# Fitting a minibinder to a helix of ribosomal protein bL9

An exposed helix poses a mixed chemical problem: its leucines and alanines offer small nonpolar patches, but they lie among charged and polar side chains that are costly to bury without a partner. The site studied here, on large ribosomal subunit protein bL9 from the Patescibacteria group, consisted of such a helix together with nearby strand residues and a short loop.

Target sequence: MKVVLVQNVSGLGKADEVKEVADGYARNFLFAKNLAVPATSKILSDLAARQAKKTKNAEQDLRDQQATAEKLDGREVFVKEKASESGALYAAVGPQKISEALKKMGFAVNKNKIILKPIKEAGEYKAKIKLGHGLEAEITIVVNLV

The starting design was a helical minibinder of 87 residues: SRRRWLREIIKAVLYAKLRIVKRFVKAGRREQALEYLEEALDFMENFLELTEEQKEEVRRIRREAESAGLEKYEEFLKELKRIIEAA

Predicted starting complex, target first:
């Protein structure tokens, strides 16, 4: 009979998988231990509908992340900082500062997704933005003196 | 009918999964393209009633995709669409 696993079953499959199994194995083990349910038309329809929603949400999120990558890639991000007489910045520019600058530009990017070495002098620097689905963008950080 | 409705939902989900694969192929993201291709193949095996010939085609595509470059993925997608249409 066909069954739907409600949790992972070692040697058989993962939760939500549809499996063909011997009737006795299903009745005396899988159902008795609440590891699976019969693959009725209703249960299969509900499972397919959940997968449809999950896939649609994943497709939409991918589209949104690709659009964000396109808008960010090659973008200049301006930061103003104070420097000493030697030209060293009093506070290094790091991911937190860049995240704040991006937020002011309308981009919600977590500092943990911003890859750069701390910036200690005015100038232009490259940084990498890690987006969802393995997408990336490269921005140019422009540090000007106040 | 309920069986026809379910088959239409399954096909719609599969086409959406293949569109996600195609987006990763166009973006040059091989690892993500393979991951989502494998999810599509798993879904086909779980929900479509495949002939033995079609099962062998799915197994072949799974093996080849692991080592294939992205240039071969468009052909894999074309073959999978034919299987979905025939179901």
């Amino acid at each position: 009979m066909k069954v739907v696993l409600v949790q992972n079953v070692s040697g058989l499959g993962k939760a939500d998988e549809v499996k063909e199994v011997a009737d006795g194995y299903a009745r005396n083990f899988l159902f008795a231990k609440n590891l699976a349910v019969p693959a009725t038309s209703k249960i299969l329809s509900d499972l397919a509908a959940r997968q449809a929603k999950k896939t649609k949400n994943a497709e939409q999120d991918l589209r949104d992340q690709q659009a964000t990558a396109e808008k960010l890639d090659g973008r200049e991000v301006f930061v103003k900082e104070k420097a000493s007489e030697s030209g060293a910045l009093y506070a290094a520019v790091g991911p937190q500062k860049i995240s704040e600058a991006l937020k002011k530009m309308g981009f919600a990017v977590n500092k943990n997704k911003i890859i750069l070495k701390p910036i200690k002098e005015a100038g232009e620097y490259k940084a990498k933005i890690k987006l969802g689905h393995g997408l990336e963008a490269e921005i140019t950080i422009v540090v000007n003196l106040v | 009918s309920r069986r026809r409705w379910l088959r239409e939902i399954i096909k719609a989900v599969l086409y959406a999964k293949l569109r996600i694969v195609k987006r990763f192929v166009k973006a040059g993201r091989r690892e993500q393209a393979l991951e989502y291709l494998e999810e599509a193949l798993d879904f086909m095996e779980n929900f479509l009633e495949l002939t033995e010939e079609q099962k062998e085609e799915v197994r072949r595509i799974r093996r080849e995709a692991e080592s294939a470059g992205l240039e071969k993925y468009e052909e894999f997608l074309k073959e999978l669409k034919r299987i979905i249409e025939a179901a």

Every structure and outcome here came from computation, not from measurement. Each set of edits was made on the working design, the best one so far. Target residues are always labelled as such, and all others belong to the binder.

## 1. K17R/F43Y

The bottom line on K17R/F43Y was much poorer predicted binding. In the starting design, K17 on helix 1 hydrogen-bonded to target T55, and F43 on helix 2 lay against target Q51. Both edits were chemically conservative, yet the binder could no longer be placed reliably, leaving no contacts to explain the loss.

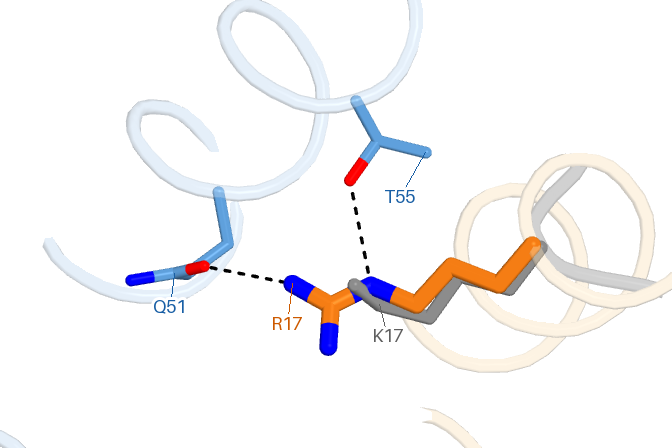
K17R beside target Q51 and T55, with the old side chain in gray, the new one in orange and target residues in blue. Only one of the repeated predictions is pictured each time, with dashes for its possible hydrogen bonds; some don't hold up in repeat predictions, and the text doesn't count them.

## 2. I9V/A16R/F43K/N46D

Bearing I9V/A16R/F43K/N46D, the binder was predicted to bind far less strongly. I9 had rested on target A48 and F43 on target Q51, while A16 and N46 only grazed the surface. No dependable complex emerged. Three new charges at the interface may have been hard to accommodate.

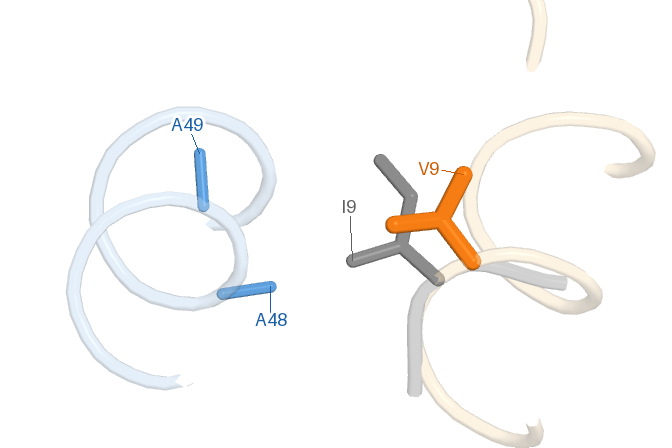
I9V laid onto the earlier design's pose, near target A48 and A49.

## 3. K17G/F24M

When K17G/F24M was applied, modelled binding weakened sharply. K17 had bonded to target T55, and F24 on helix 1 had met target L62 and H133. The new arrangement was uncertain, but glycine has no side chain to make that bond and may also have loosened the helix.

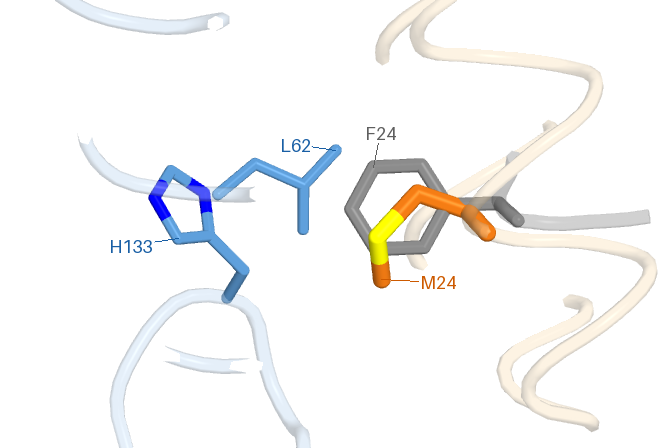
F24M beside target L62 and H133.

## 4. F24L/L77I

Once F24L/L77I was in place, the binder was predicted to bind more tightly. L24 kept the contact with target L62 but gave up target H133, while position 77 on helix 4 had no steady contact before or after. Elsewhere, K17 gained a hydrogen bond to target Q51, R29 reached target L135, and Q32 met target G134. Contacts of R2 with target S41 and F47 with target V18 dropped out.

The smaller leucine may have let its neighbours settle against the target loop, although neither edit was tested alone. This became the working design.

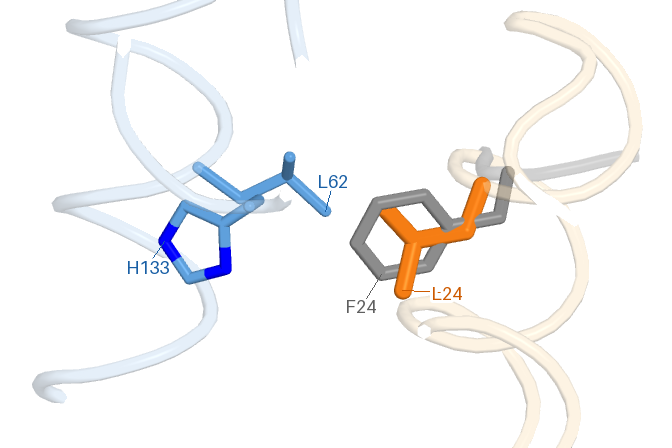
F24L beside target L62 and H133.

## 5. K17L/R23E/R29K/F47D

With K17L/R23E/R29K/F47D, predicted binding weakened greatly. K17, R23 and R29 had supplied hydrogen bonds along the site, and F47 on helix 2 had covered target L44, L47 and A48. No reliable placement remained. Putting aspartate against that nonpolar patch was a plausible cost, as was disturbing the hydrogen bonds.

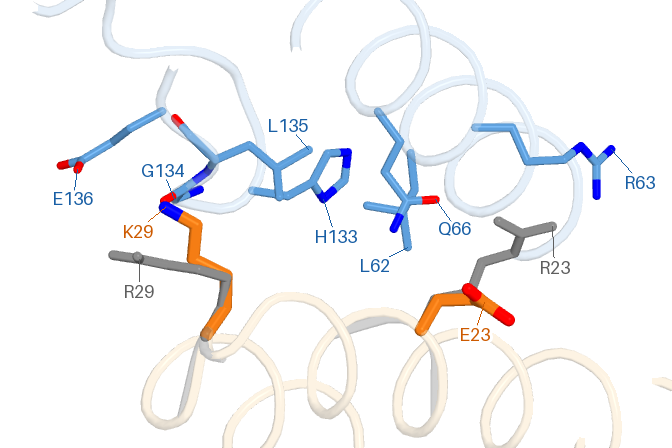
R23E and R29K laid onto the earlier design's pose, near target L62, R63, Q66 and G134.

## 6. R19Y/L24Y

For R19Y/L24Y, the result was much poorer computed binding. On helix 1, R19 had formed a salt bridge with target E59, and L24 had touched target L62. The complex became uncertain. Tyrosine could not replace the charge at position 19, and its bulk may have fitted poorly at position 24.

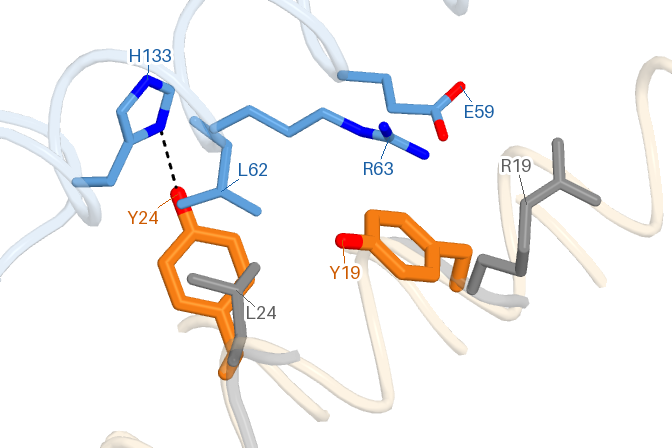
L24Y and R19Y with target E59, L62, R63 and H133.

## 7. W5F/I20L/Q32T/Y36L

Carrying W5F/I20L/Q32T/Y36L, the binder was expected to bind far less strongly. I20 had sat against target A58, E59 and L62. From helix 2, Q32 had met target H133 and G134, and Y36 had met target A58, while W5 was peripheral. With no trustworthy complex to inspect, a poorer fit around target A58 remained only a possibility.

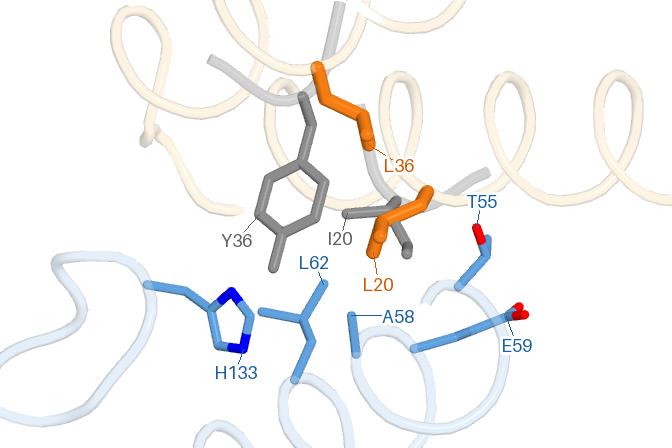
I20L and Y36L around target A58, E59 and L62.

## 8. R4E/I10V/Y36W/I84V

When R4E/I10V/Y36W/I84V was applied, predicted binding strengthened. W36 lay on target A58 as tyrosine had, and the unedited E39 gained a salt bridge with target K54. Positions 4 and 10 on helix 1 and 84 on helix 4 made no lasting target contact in either design.

The broader tryptophan ring may have covered the small alanine better, but indirect effects of the other edits could not be excluded. All four were carried into the working design.

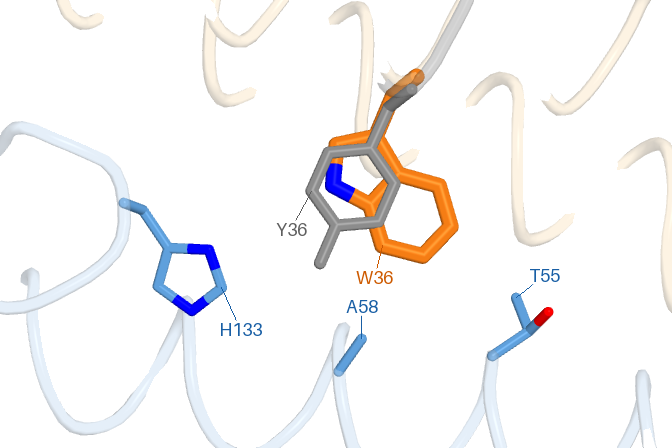
Y36W with target T55, A58 and H133.

## 9. R2K/L6Y/I9T/R29H

Once R2K/L6Y/I9T/R29H was introduced, the modelled binder held the target more loosely. Near the start of helix 1, K2 lost target S41, while Y6 extended from target L44 to target S45 and A48, T9 settled on target A48, and W5 met target S45. In the binder's loop, H29 still touched target G134 and L135 but lacked arginine's hydrogen bond to the target G134 backbone. The extra packing apparently did not offset the losses.

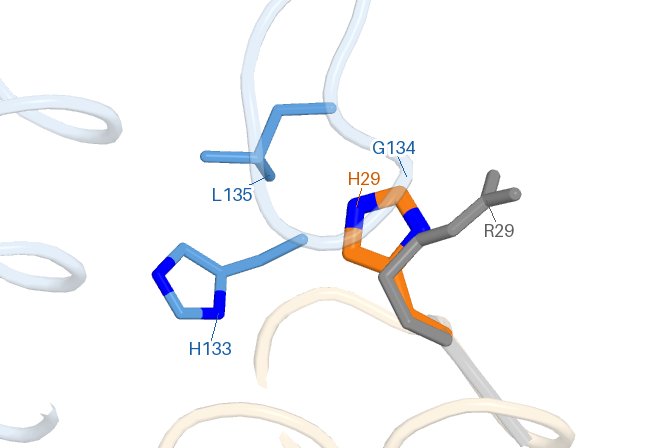
R29H beside target H133, G134 and L135.

## 10. R2Y/V10I/V13M/I20V

With R2Y/V10I/V13M/I20V, computed binding fell steeply. Along helix 1, R2 had touched target S41, V13 target Q51 and A52, and I20 target A58 and E59, while V10 made no steady contact. No convincing complex formed. Lengthening residue 13 while shortening residue 20 may have spoiled the fit between the helices.

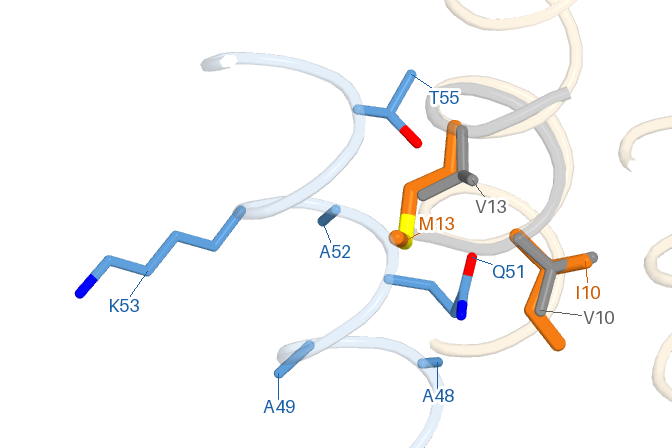
V13M and V10I laid onto the earlier design's pose, near target A48, Q51, A52 and T55.

## 11. R29M/Q32E

The verdict on R29M/Q32E was poorer predicted binding. M29 lay across target H133, G134 and L135, but its side chain could not donate the hydrogen bond to the target backbone. E32 kept target H133 and lost target G134. As in design 9, this suggested that packing at position 29 did not substitute for the bond.

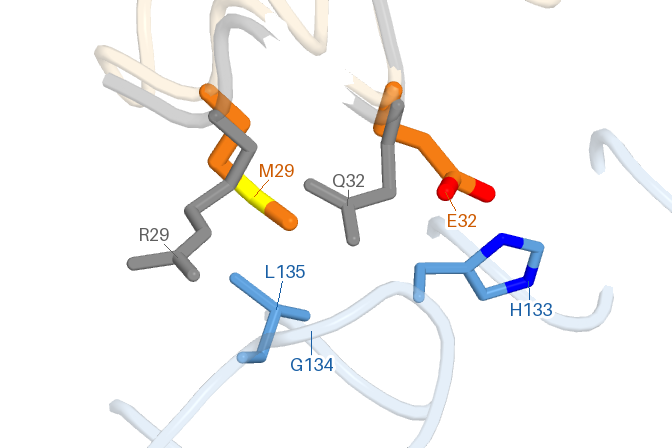
R29M and Q32E beside target H133, G134 and L135.

## 12. R2E/F43V

Bearing R2E/F43V, the binder was predicted to bind about as strongly as before. E2 only brushed target S41, and V43 retained target Q51 while losing target A48. Neither the positive charge at position 2 nor the ring at position 43 seemed essential. The working design kept R2 and F43.

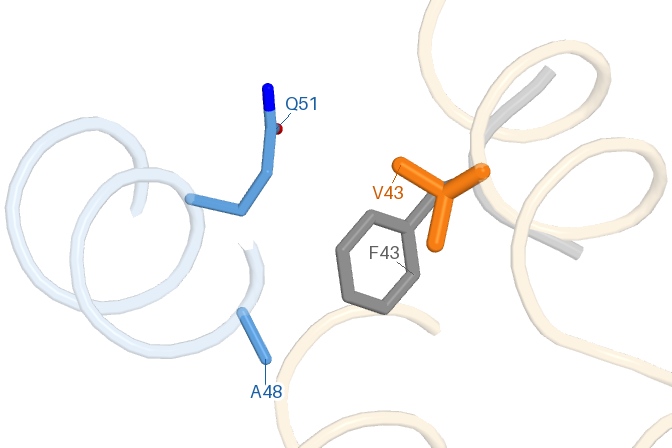
F43V beside target A48 and Q51.

## 13. R2Q/R29Q/W36E/F43A

When R2Q/R29Q/W36E/F43A was applied, expected binding weakened severely. The edits removed the rings lying on target A48, Q51 and A58, along with the arginines at target S41 and G134. The binder found no clear placement. Lost nonpolar cover and a shorter donor at position 29 were both plausible causes.

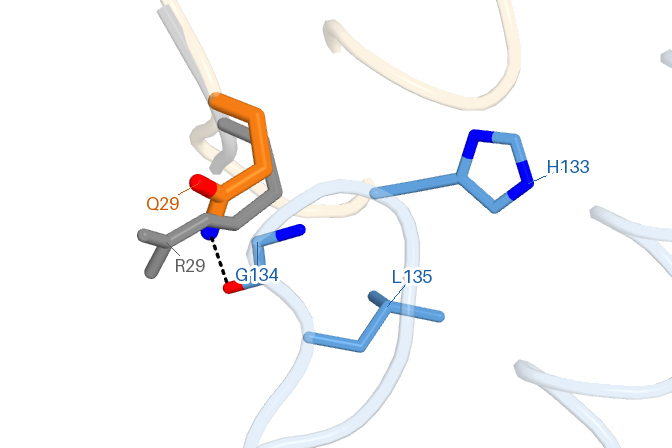
R29Q with target H133, G134 and L135.

## 14. V13S/A16H/K17A/I20N

Once V13S/A16H/K17A/I20N was in place, the binder was predicted to bind far more loosely. V13 and I20 had presented nonpolar surfaces to the target helix, and K17 had bonded to target Q51 and T55. No reliable complex remained, perhaps because this face became more polar, lost its lysine and gained bulk at position 16.

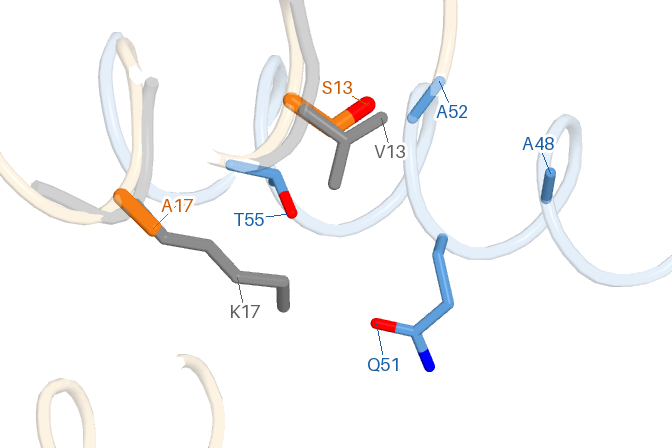
V13S and K17A laid onto the earlier design's pose, near target Q51, A52 and T55.

## 15. R23Q/E49Y

With R23Q/E49Y, modelled binding weakened greatly. Q23 on helix 1 kept target L62 but lost the packing against target R63 and the hydrogen bond to target Q66. In a binder loop, Y49 rested on target K2, which glutamate had only skimmed. Arginine's reach at position 23 may have outweighed its repulsion from target R63, though losing the negative charge near target K2 could also have mattered.

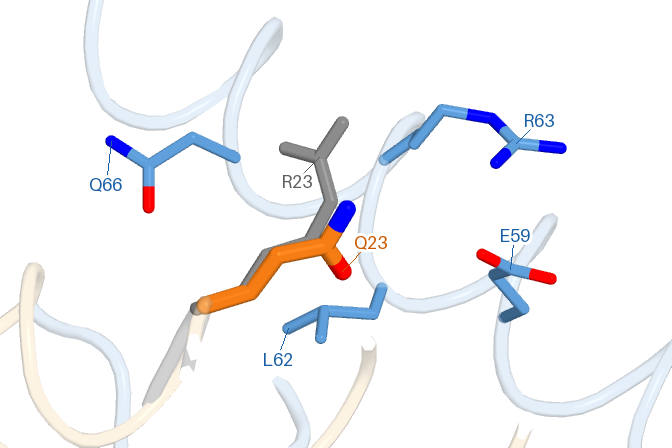
R23Q with target E59, L62, R63 and Q66.

## 16. V13H/R29T/F43K/F47W

The bottom line on V13H/R29T/F43K/F47W was much poorer predicted binding. H13 and K43 made new hydrogen bonds to target T55 and Q51, respectively, and W47 added target V18. However, K17 lost both its hydrogen bonds, T29 lacked the bond to target G134, E39 lost its salt bridge with target K54, and R19 approached the like charge of target R63. The new polar contacts appeared to come at the expense of a better network.

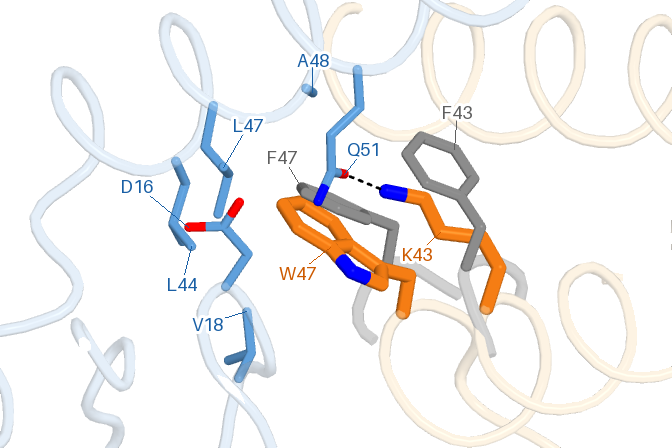
F47W and F43K with target V18, L44, L47, A48 and Q51.

## 17. L6Y/R19Y/I20R/R29K

Carrying L6Y/R19Y/I20R/R29K, the binder was computed to bind far less strongly. R19 and I20 had both engaged target E59, with L6 on target L44 and R29 on the target loop. The new placement was unresolved. Arginine at position 20 might have paired with target E59, but it probably suited isoleucine's packing role poorly.

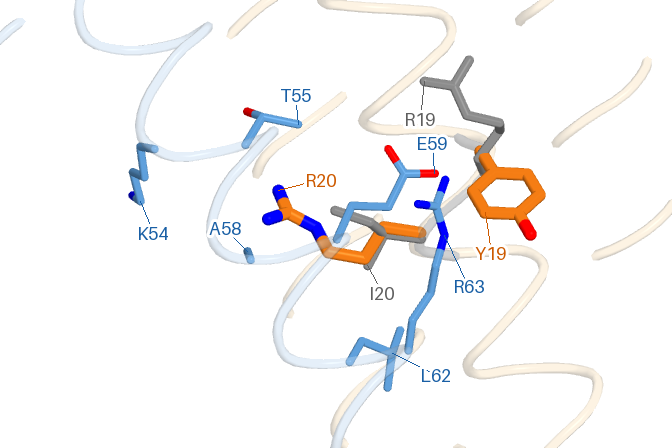
I20R and R19Y laid onto the earlier design's pose, near target A58, E59, L62 and R63.

## 18. R29Q/F47R

When R29Q/F47R was applied, the predicted hold on the target weakened drastically. R29 had bonded to target G134 at one end of the site, and F47 had covered target L44, L47 and A48 at the other. No credible complex emerged. A shorter donor and a charge on the nonpolar patch may have loosened both ends together.

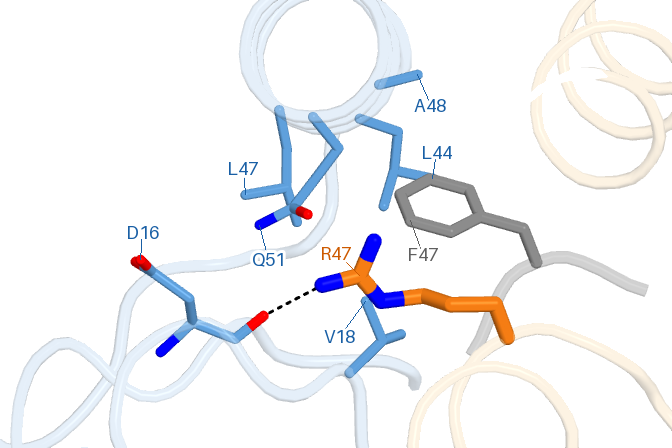
F47R with target V18, L44, L47 and A48.

## 19. L6D/R19E

Once L6D/R19E was introduced, the binder was expected to bind much more loosely. L6 had leaned on target L44, and R19 had paired with target E59. Although the new contacts could not be established, the chemistry suggested two penalties: a carboxylate against leucine, and repulsion in place of a salt bridge.

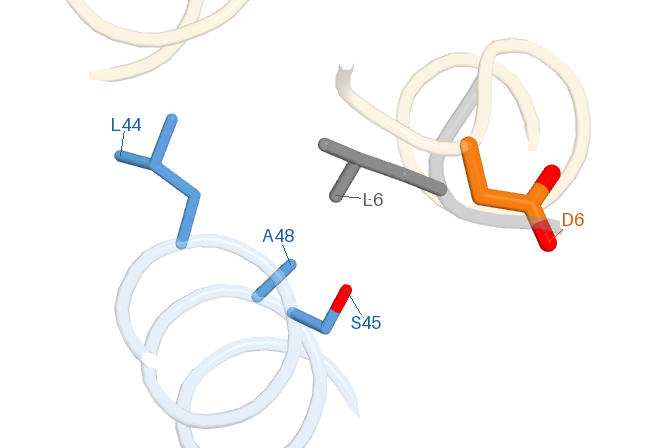
L6D laid onto the earlier design's pose, near target L44, S45 and A48.

## The resulting binder and the target's preferences

Design 8 was the best overall. It carried R4E/I10V/F24L/Y36W/L77I/I84V and was predicted to bind far better than the starting design, with a confidently modelled interface.

Final sequence: SRREWLREIVKAVLYAKLRIVKRLVKAGRREQALEWLEEALDFMENFLELTEEQKEEVRRIRREAESAGLEKYEEFIKELKRIVEAA

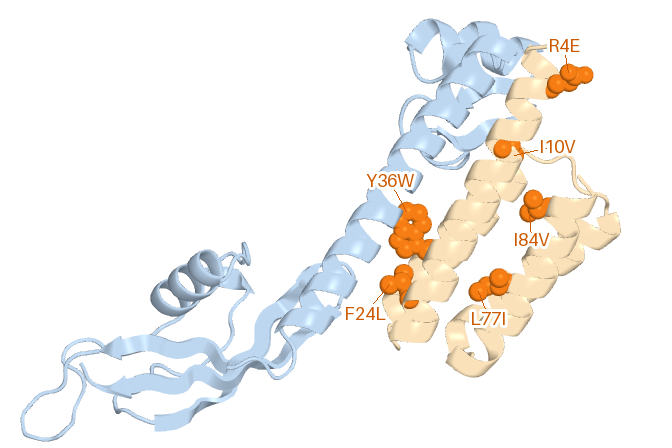
The whole final complex, with the target in pale blue, the binder in pale orange and side chains that differ from the start as orange spheres.

The predictions favored a nonpolar strip following the target helix: L6 and F47 around target L44, V13 at target Q51 and A52, I20 and W36 at target A58, and L24 at target L62. Leucine at position 24 and tryptophan at position 36 each arrived with an improvement, though always alongside other edits. Positions 2 and 43 looked more permissive, tolerating glutamate and valine together.

Around that strip, they favored polar side chains able to reach specific partners. K17 hydrogen-bonded to target Q51 and T55, R23 to target Q66, R29 to the backbone of target G134, and N46 to the backbone of target V18. R19 and E39 supplied opposite charges for target E59 and K54, respectively.

Because edits always came in groups, the cautions are inferences. The predictions disfavored designs that put charges on the nonpolar strip, reshaped V13 or I20, removed the positive partner of target E59, or traded the hydrogen bonds of K17, R23 and R29 for additional packing.